Fitting a nanobody to a bacterial DUF4440 domain-containing protein

How does a binder cover a greasy surface while satisfying the polar groups scattered through it? This site on a bacterial DUF4440 domain-containing protein mixes methionines, leucines and phenylalanines with histidines, threonines and charged side chains. All structures and outcomes here are computer predictions, not measurements.

The target sequence: MEAIRAAMDHLIDRATNYDIDALQSIYHDDFHTTLVAPDSTVTTFNKQEFIEHFRKQADAGKHQLNTWAEWHDFHILGDTGVSVLTRKHSGMNNQEMKLLCNIEWRFEDGRWQVLREAIFMQPLDS

The starting nanobody: ELQLVESGGGLVQAGGSLTVSCAASGRTFSVAALGWSRQAPGKERELVAGIYPVGTTYYADTVKGRFTISRDNAKNTLYLQMNSLKPEDTAMYYCAALLIVGSTGPRPYWGQGTQVTVSG

This is the structural model for those sequences.
């Protein structure tokens, strides 16, 4: 239980400090991230596409990223784990955007790695 | 990668109307938060309108009631309908997209701009 929480906290810390090398280690080589829009449109990125997009974001400027997370659930069964959390990100003009994240973890090579993310855009409260 | 190209700018008389468009290329248009910013000579860039993926819109106070932002995901196109135009609306208008890839945070993309000039 605490191991997945610690792994996610580590991921947030390394990502918000633009540590590309750490992200290469945290994400499984078979990683995919899936974004689900409110109209059910689905877009999927593999690890290479994800890391390159993040690198371009870092090269455009290292502004302070949001570290906020609200935990809803997590489950560990052997070498697999699932966590559900909400993240907030700055949207346009100080409106916050909430992302509901379902994250699949795998314990491999002595560490917990992110195998898959499903990201659901949520309505803004204001 | 998302690429943005604005069009539809031009010269218009005060009190008139104009629609600017932003054509997008890339597979991620429908999941991006989108917006219009403007920059007048000697001024900082100002976000004037936004539309988030879940349909929520934002308008700067200076354009509320006069400007309408909309998106057509089938055509990968963002629009800004500008009514009751004033000389102070004169600016270069830039299309923006905020693309979400994974849980690590958004990144904005910007177009090259289209000029709107309001005379009179």
């Amino acid at each position: 239980m605490e191991a997945i929480r610690a792994a996610m906290d580590h991921l947030i810390d390394r990502a918000t400090n633009y540590d590309i090398d750490a992200l290469q280690s945290i994400y499984h080589d078979d990683f995919h991230t899936t974004l689900v829009a409110p109209d059910s449109t689905v877009t999927t990125f593999n690890k290479q596409e994800f890391i390159e997009h993040f690198r371009k974001q870092a090269d455009a400027g290292k502004h302070q990223l949001n570290t906020w997370a609200e935990w809803h659930d997590f489950h560990i069964l052997g070498d697999t784990g699932v966590s559900v959390l909400t993240r907030k990100h700055s949207g346009m003009n100080n409106q916050e955007m909430k992302l509901l994240c379902n994250i699949e973890w795998r314990f491999e090579d002595g560490r917990w790695q992110v195998l898959r993310e499903a990201i659901f855009m949520q309505p803004l409260d204001s | 990668e998302l690429q943005l190209v604005e069009s539809g700018g031009g010269l218009v008389q005060a009190g008139g109307s104009l629609t600017v468009s932003c054509a997008a290329s890339g597979r991620t248009f429908s999941v991006a938060a989108l917006g219009w910013s403007r920059q007048a000579p000697g001024k900082e860039r100002e976000l004037v309108a936004g539309i988030y993926p879940v349909g929520t819109t934002y308008y700067a106070d200076t354009v509320k009631g006069r400007f309408t932002i909309s998106r057509d995901n089938a055509k990968n196109t963002l629009y800004l309908q500008m009514n009751s135009l004033k000389p102070e609306d004169t600016a270069m208008y830039y299309c923006a997209a905020l693309l979400i890839v994974g849980s690590t945070g958004p990144r904005p993309y910007w177009g090259q701009g289209t000029q709107v000039t309001v005379s009179g």

Numbering runs sequentially along each chain rather than by an antibody scheme. Of the nanobody's three binding loops, CDR1 starts against target F45 and E49, CDR2 against M97 and L124, and CDR3 among residues including L35, H53 and E117. Each trial makes one substitution in the working design, the best variant so far, and is judged against it.

What does R27→H do in CDR1? Predicted affinity is lower, and the starting design stays. Arginine forms a salt bridge with target E49, hydrogen bonds to the backbone of T44 and rests on F45. A shorter, mostly neutral histidine may fit this spot less well, but the variant cannot be placed reliably, so its contacts are unknown.

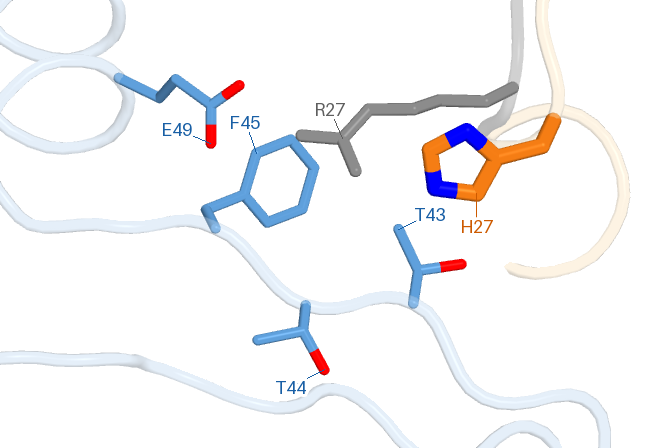
R27→H laid onto the earlier pose near target T44, F45 and E49, with the old side chain gray, the new one orange and target residues blue. In every panel, a dashed line is a polar contact in that particular model; a bond that most other predictions lack is treated as absent in the text.

How does V54→D fare in CDR2? It gives much higher predicted affinity and joins the working design. Valine only grazes target P38, whereas aspartate sits against it and hydrogen bonds to the backbone of L124. Binder T56 also meets L124, although binder S103 loses a backbone hydrogen bond to target H89. Supplying a partner for the target's backbone plausibly accounts for the gain.

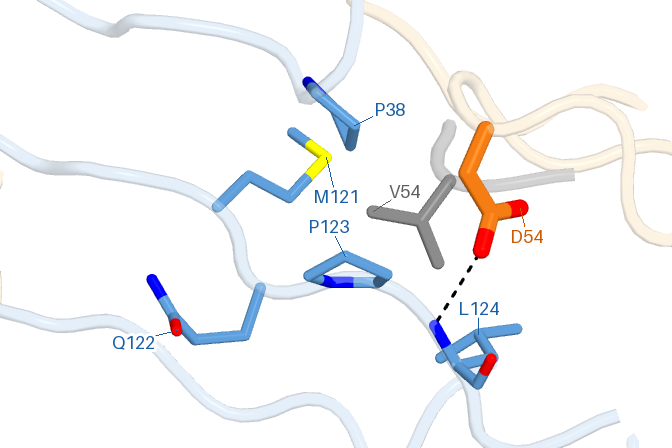
V54→D beside target P38, P123 and L124.

What follows from P106→A in CDR3? Predicted affinity is higher, so alanine is carried forward. It keeps proline's contact with target H89 and adds a backbone hydrogen bond to Q57. Elsewhere, binder V31 reaches target A37 and binder I100 reaches H89, while binder V101 leaves F45. Removing the proline ring may let the loop settle more comfortably.

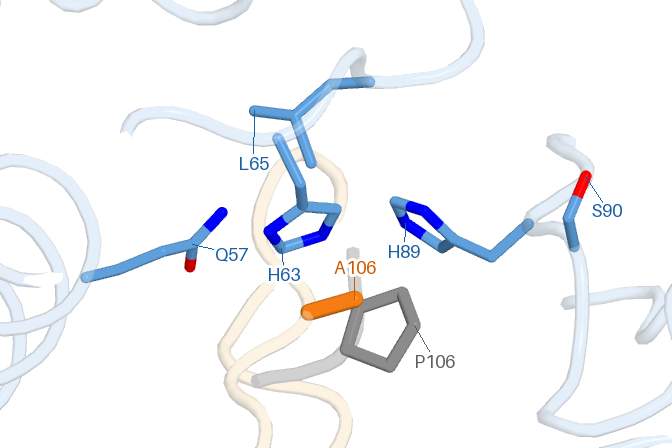
P106→A with target Q57, H63 and H89.

And S30→I, in CDR1? This variant has far lower predicted affinity. Serine merely brushes target T41, while isoleucine lies against L35, A37, T41, V42, T43 and M121. Its neighbors rearrange, with binder F29 gaining target F45 and H53 and binder V31 losing L35 and A37. The added bulk seems to displace the loop, so more contact at one residue need not mean a better interface.

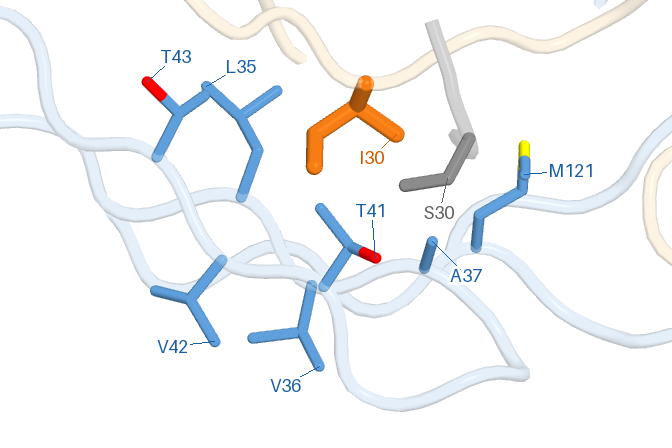
S30→I near target L35, A37, T41 and T43, with the old binder laid onto the new pose.

How does CDR3 respond to S103→D? Predicted affinity comes out lower. Serine hydrogen bonds to target E117 through both side chain and backbone, and touches C101. Aspartate finds a hydrogen bond to target Y27, but gives up those interactions and puts a negative charge beside E117. Repulsion between the carboxylates is a likely cost.

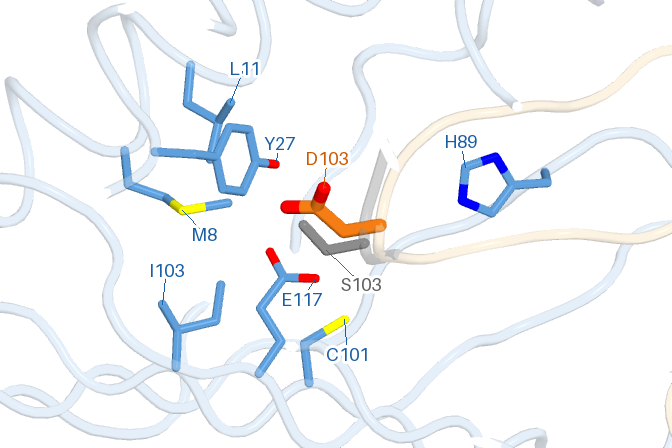
S103→D among target Y27, C101 and E117.

What about L99→F, in the binder's CDR3? The result is much lower predicted affinity. Leucine makes only glancing contact with target F45 and H53, and phenylalanine presses more fully on H53. Meanwhile, binder V31 loses target L35, A37 and T41. The larger ring may disturb the seating of CDR1.

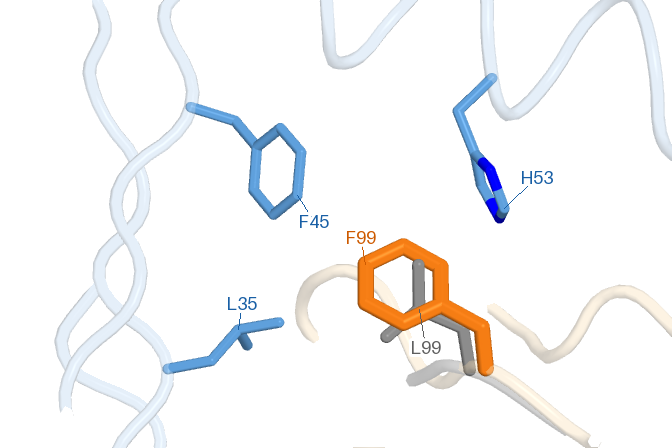
Binder L99→F near target L35, F45 and H53.

Where does Y52→Q in CDR2 leave the design? Its predicted affinity is lower. Tyrosine lies against target Q95, M97 and L124 and hydrogen bonds to N93 and the backbone of M92. Glutamine keeps M97 and bonds to Q95, but the rest is lost, as is the bond from binder D54 to target L124. A flexible amide apparently replaces only part of what the ring and hydroxyl provide.

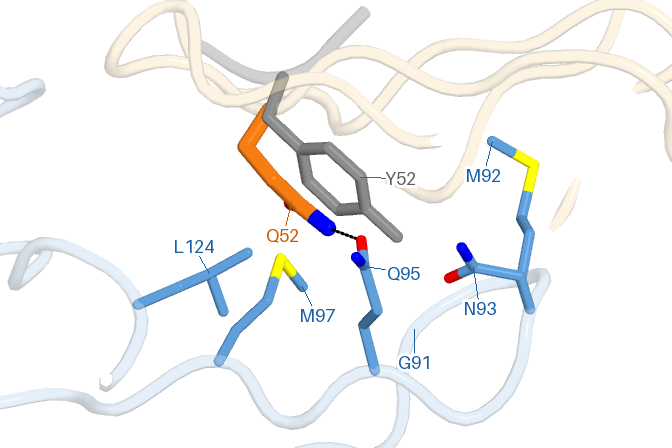
Y52→Q with target M92, N93, Q95, M97 and L124.

What is the effect of R107→G in CDR3? Predicted affinity is higher, and glycine enters the working design. Arginine hydrogen bonds to target H53 and leans on K56 and Q57, which brings its positive charge close to that of K56. Glycine hardly meets the target, but binder L98 gains target M97, binder V101 regains F45, and binder T104 bonds to Y27. Relief of repulsion, extra backbone freedom or both could outweigh the lost contacts.

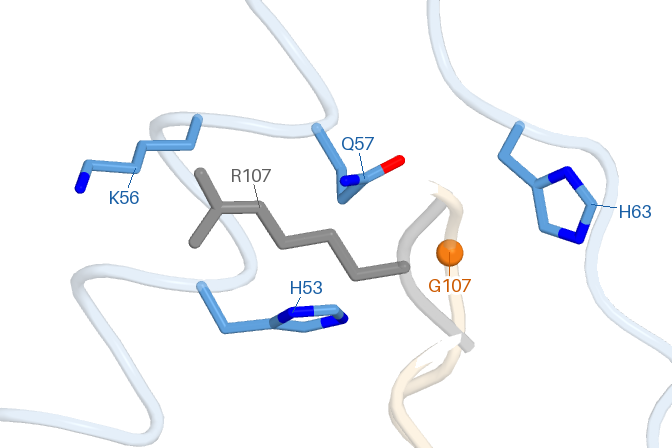
R107→G beside target H53, K56 and Q57.

What happens with D54→V, which restores the starting CDR2 residue? Predicted affinity is far lower. Valine still touches target P38, but loses P123 and the hydrogen bond to the L124 backbone. No other contacts change, which supports the idea that aspartate's local interactions matter.

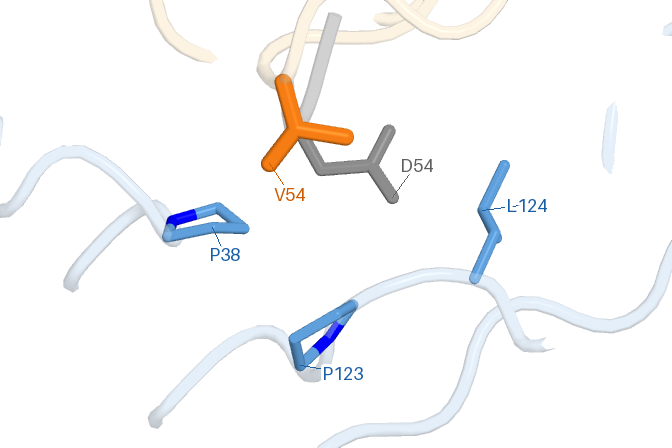
D54→V with target P38, P123 and L124.

How does P108→L in CDR3 compare? Predicted affinity is about the same, and proline stays. Both residues contact target H63 and make a backbone hydrogen bond to Q57. Leucine also reaches target M92, while binder L98 loses M97, so the gain and loss may cancel.

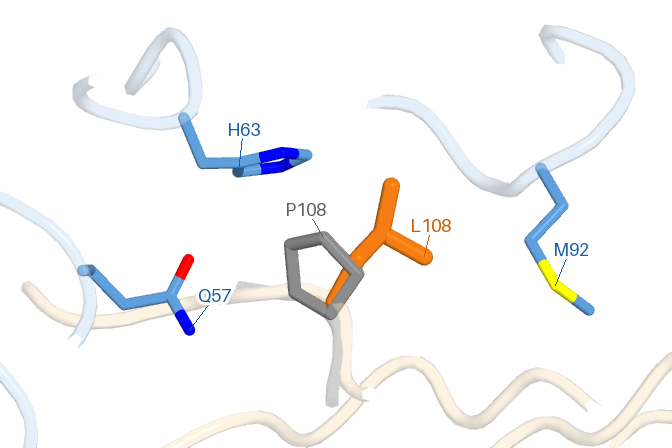
P108→L near target Q57, H63 and M92.

What does Y52→L bring to CDR2? It leaves predicted affinity much lower. Of tyrosine's partners, leucine retains only target L124, and it has no group to hydrogen bond with M92 or N93. Binder L98 also loses target G91. Together with the glutamine variant, this suggests that the position needs both a broad surface and a polar tip.

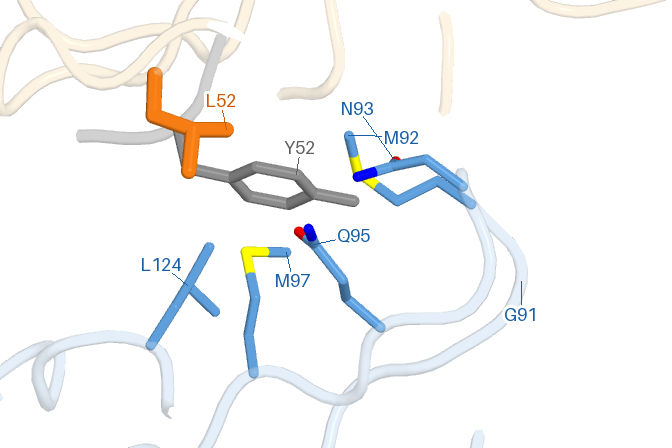
Y52→L beside target M92, N93, M97 and L124.

And L34→D, in CDR1? Here predicted affinity is lower. Either residue scarcely reaches target M92, so direct contact explains little. Binder Y52, however, trades its usual hydrogen bonds for one to the backbone of target N93, and binder V31 loses A37. Leucine may support the loops from within the nanobody, where a charge would be hard to accommodate.

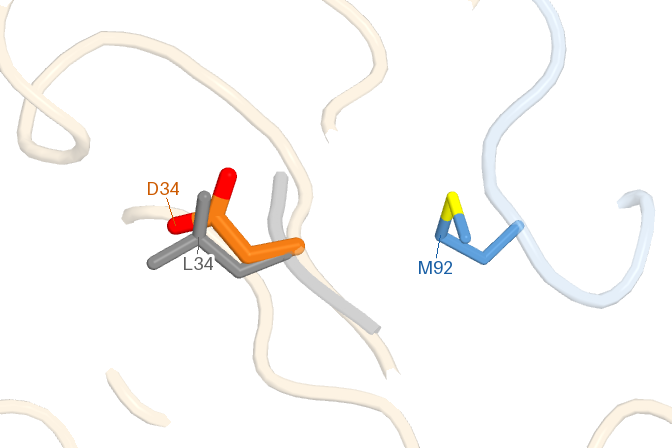
L34→D with target M92.

What comes of R27→Q in CDR1? Predicted affinity is essentially unchanged, and the working design keeps arginine. Glutamine stays on target F45 but gives up the E49 salt bridge and the hydrogen bonds to T43 and T44. Binder T28 picks up a bond to T43, and binder A33 touches target M97, perhaps compensating. The salt bridge thus looks dispensable, and its loss alone is unlikely to explain the histidine result.

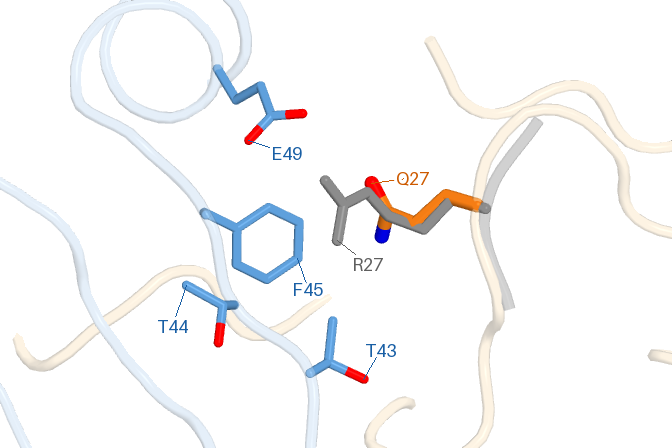
R27→Q near target T43, T44, F45 and E49.

How does CDR2 take D54→I? Much lower predicted affinity results. Isoleucine touches target P38 and P123, just as aspartate does, but its side chain cannot bond to the L124 backbone. Binder I100 also loses target H89, and binder A106 its backbone bond to H53. As with valine, hydrophobic contact seems a poor replacement for the hydrogen bond.

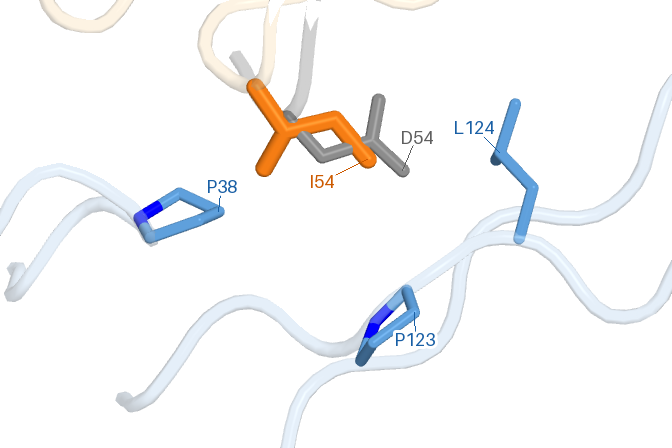
D54→I beside target P38, P123 and L124.

What does P108→H do in CDR3? Predicted affinity stays roughly level, so proline remains. Histidine preserves the backbone bond to target Q57 and adds a hydrogen bond to H63. Against that, binder L98 loses target M97, and binder T104 loses L11 and Y27. The position appears tolerant, perhaps because its bond to Q57 needs no particular side chain.

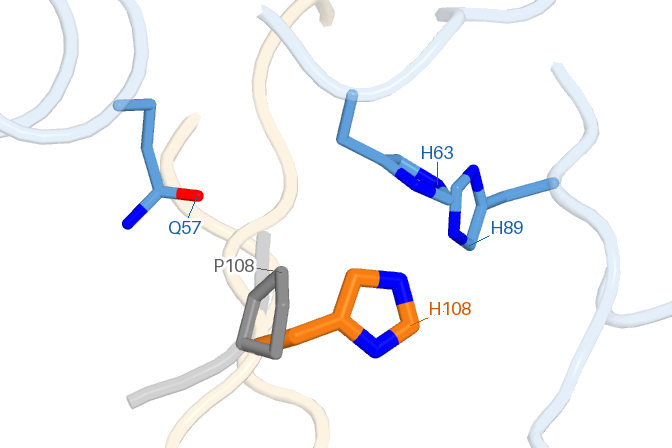
P108→H with target Q57, H63 and H89.

How does I100→P fare in CDR3? Its predicted affinity is far lower. Isoleucine nestles among target L35, H89, M97, L99 and M121, and proline keeps all but M97. Other contacts shift, including loss of the bond from binder Y52 to target N93. The small local change hardly explains so large an effect, though proline's constraint on the backbone might.

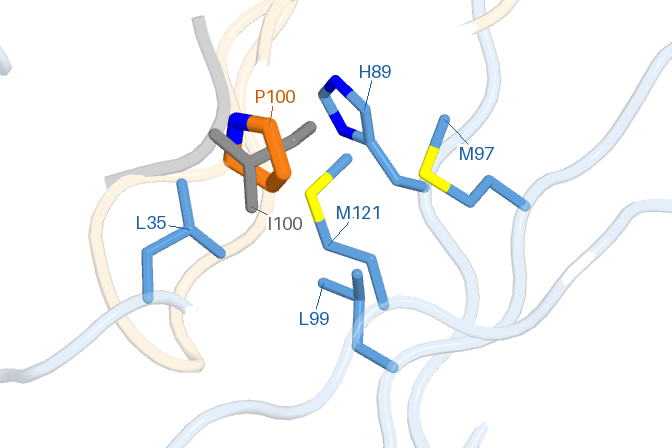
I100→P among target L35, H89, M97, L99 and M121.

What about T104→R in CDR3? The variant comes out with much lower predicted affinity. Threonine fits against target L11 and A15 and hydrogen bonds to Y27. Arginine keeps A15 and the Y27 bond, but exchanges L11 for F50 and F54, while binder V31 loses target A37 and T43. Placing a long, charged side chain among hydrophobic residues without a salt bridge is probably costly.

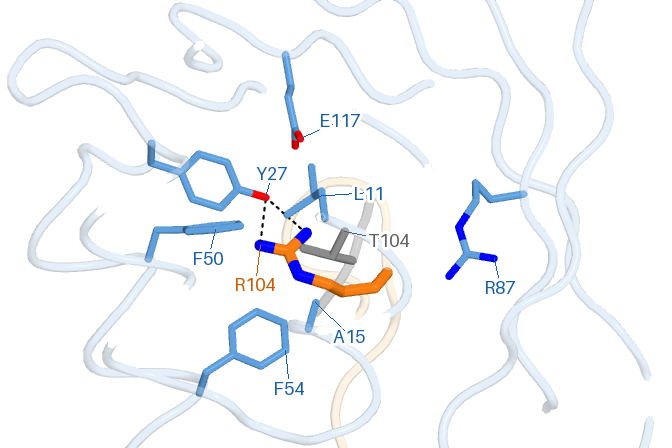
T104→R near target L11, A15, Y27, F50 and F54.

What follows from V31→W in CDR1? Predicted affinity is lower. Valine rests on target A37, T41 and T43. Tryptophan leaves T41 and spreads onto target L35, V36, L99 and M121, while binder L98 loses M97. The contacts give no clear reason, though the large ring may crowd the patch that binder I100 already occupies.

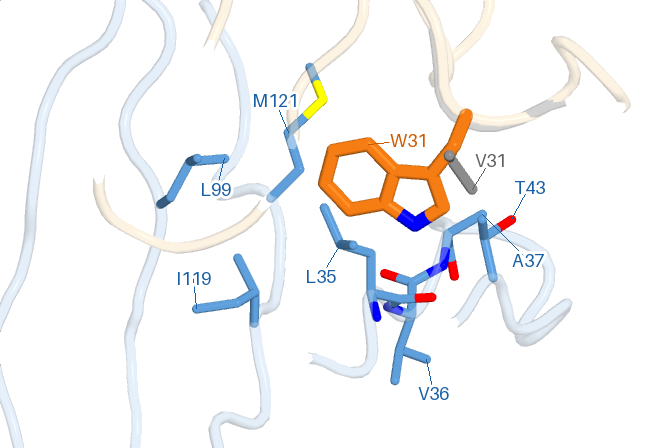
V31→W with target L35, A37, T43, L99 and M121.

The best-ranked variant in the series carries V54→D + P106→A + R107→G. Its predicted affinity is much higher than the starting nanobody's, and its interface is modelled with confidence.

Its sequence: ELQLVESGGGLVQAGGSLTVSCAASGRTFSVAALGWSRQAPGKERELVAGIYPDGTTYYADTVKGRFTISRDNAKNTLYLQMNSLKPEDTAMYYCAALLIVGSTGAGPYWGQGTQVTVSG

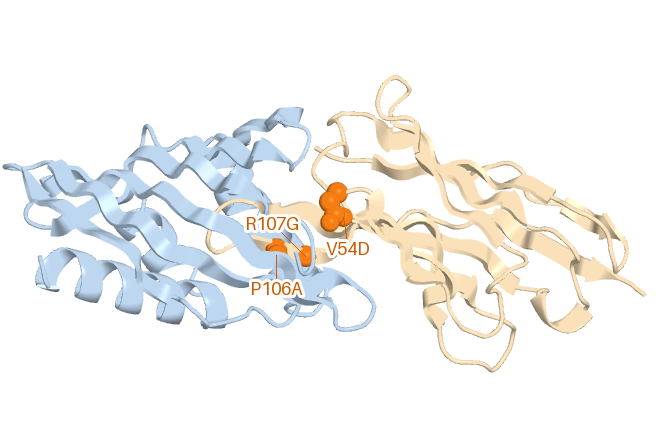
The whole final complex, with the target pale blue, the binder pale orange and side chains that differ from the start as orange spheres.

So what does this target want from a binder? In CDR2, the predictions favor tyrosine at 52, to cover target M97 and L124 while bonding to M92 and N93, and aspartate at 54, to bond to the L124 backbone. In CDR3, they favor isoleucine at 100 on the hydrophobic strand surface, and small hydroxyl-bearing residues at 103 and 104, facing target E117 and Y27. Alanine is preferred to proline at 106, and glycine to arginine at 107. Position 108 accepts leucine or histidine, and 27 accepts glutamine, though histidine there fares worse.

The predictions disfavor extra bulk at binder positions 30, 31 and 99, proline at 100, aspartate at 34, arginine at 104, and purely aliphatic side chains at 52 or 54. They also argue against like charges beside target E117 or K56. Overall, they favor compact side chains where the loops fit closely, with polar groups placed where the target offers a partner.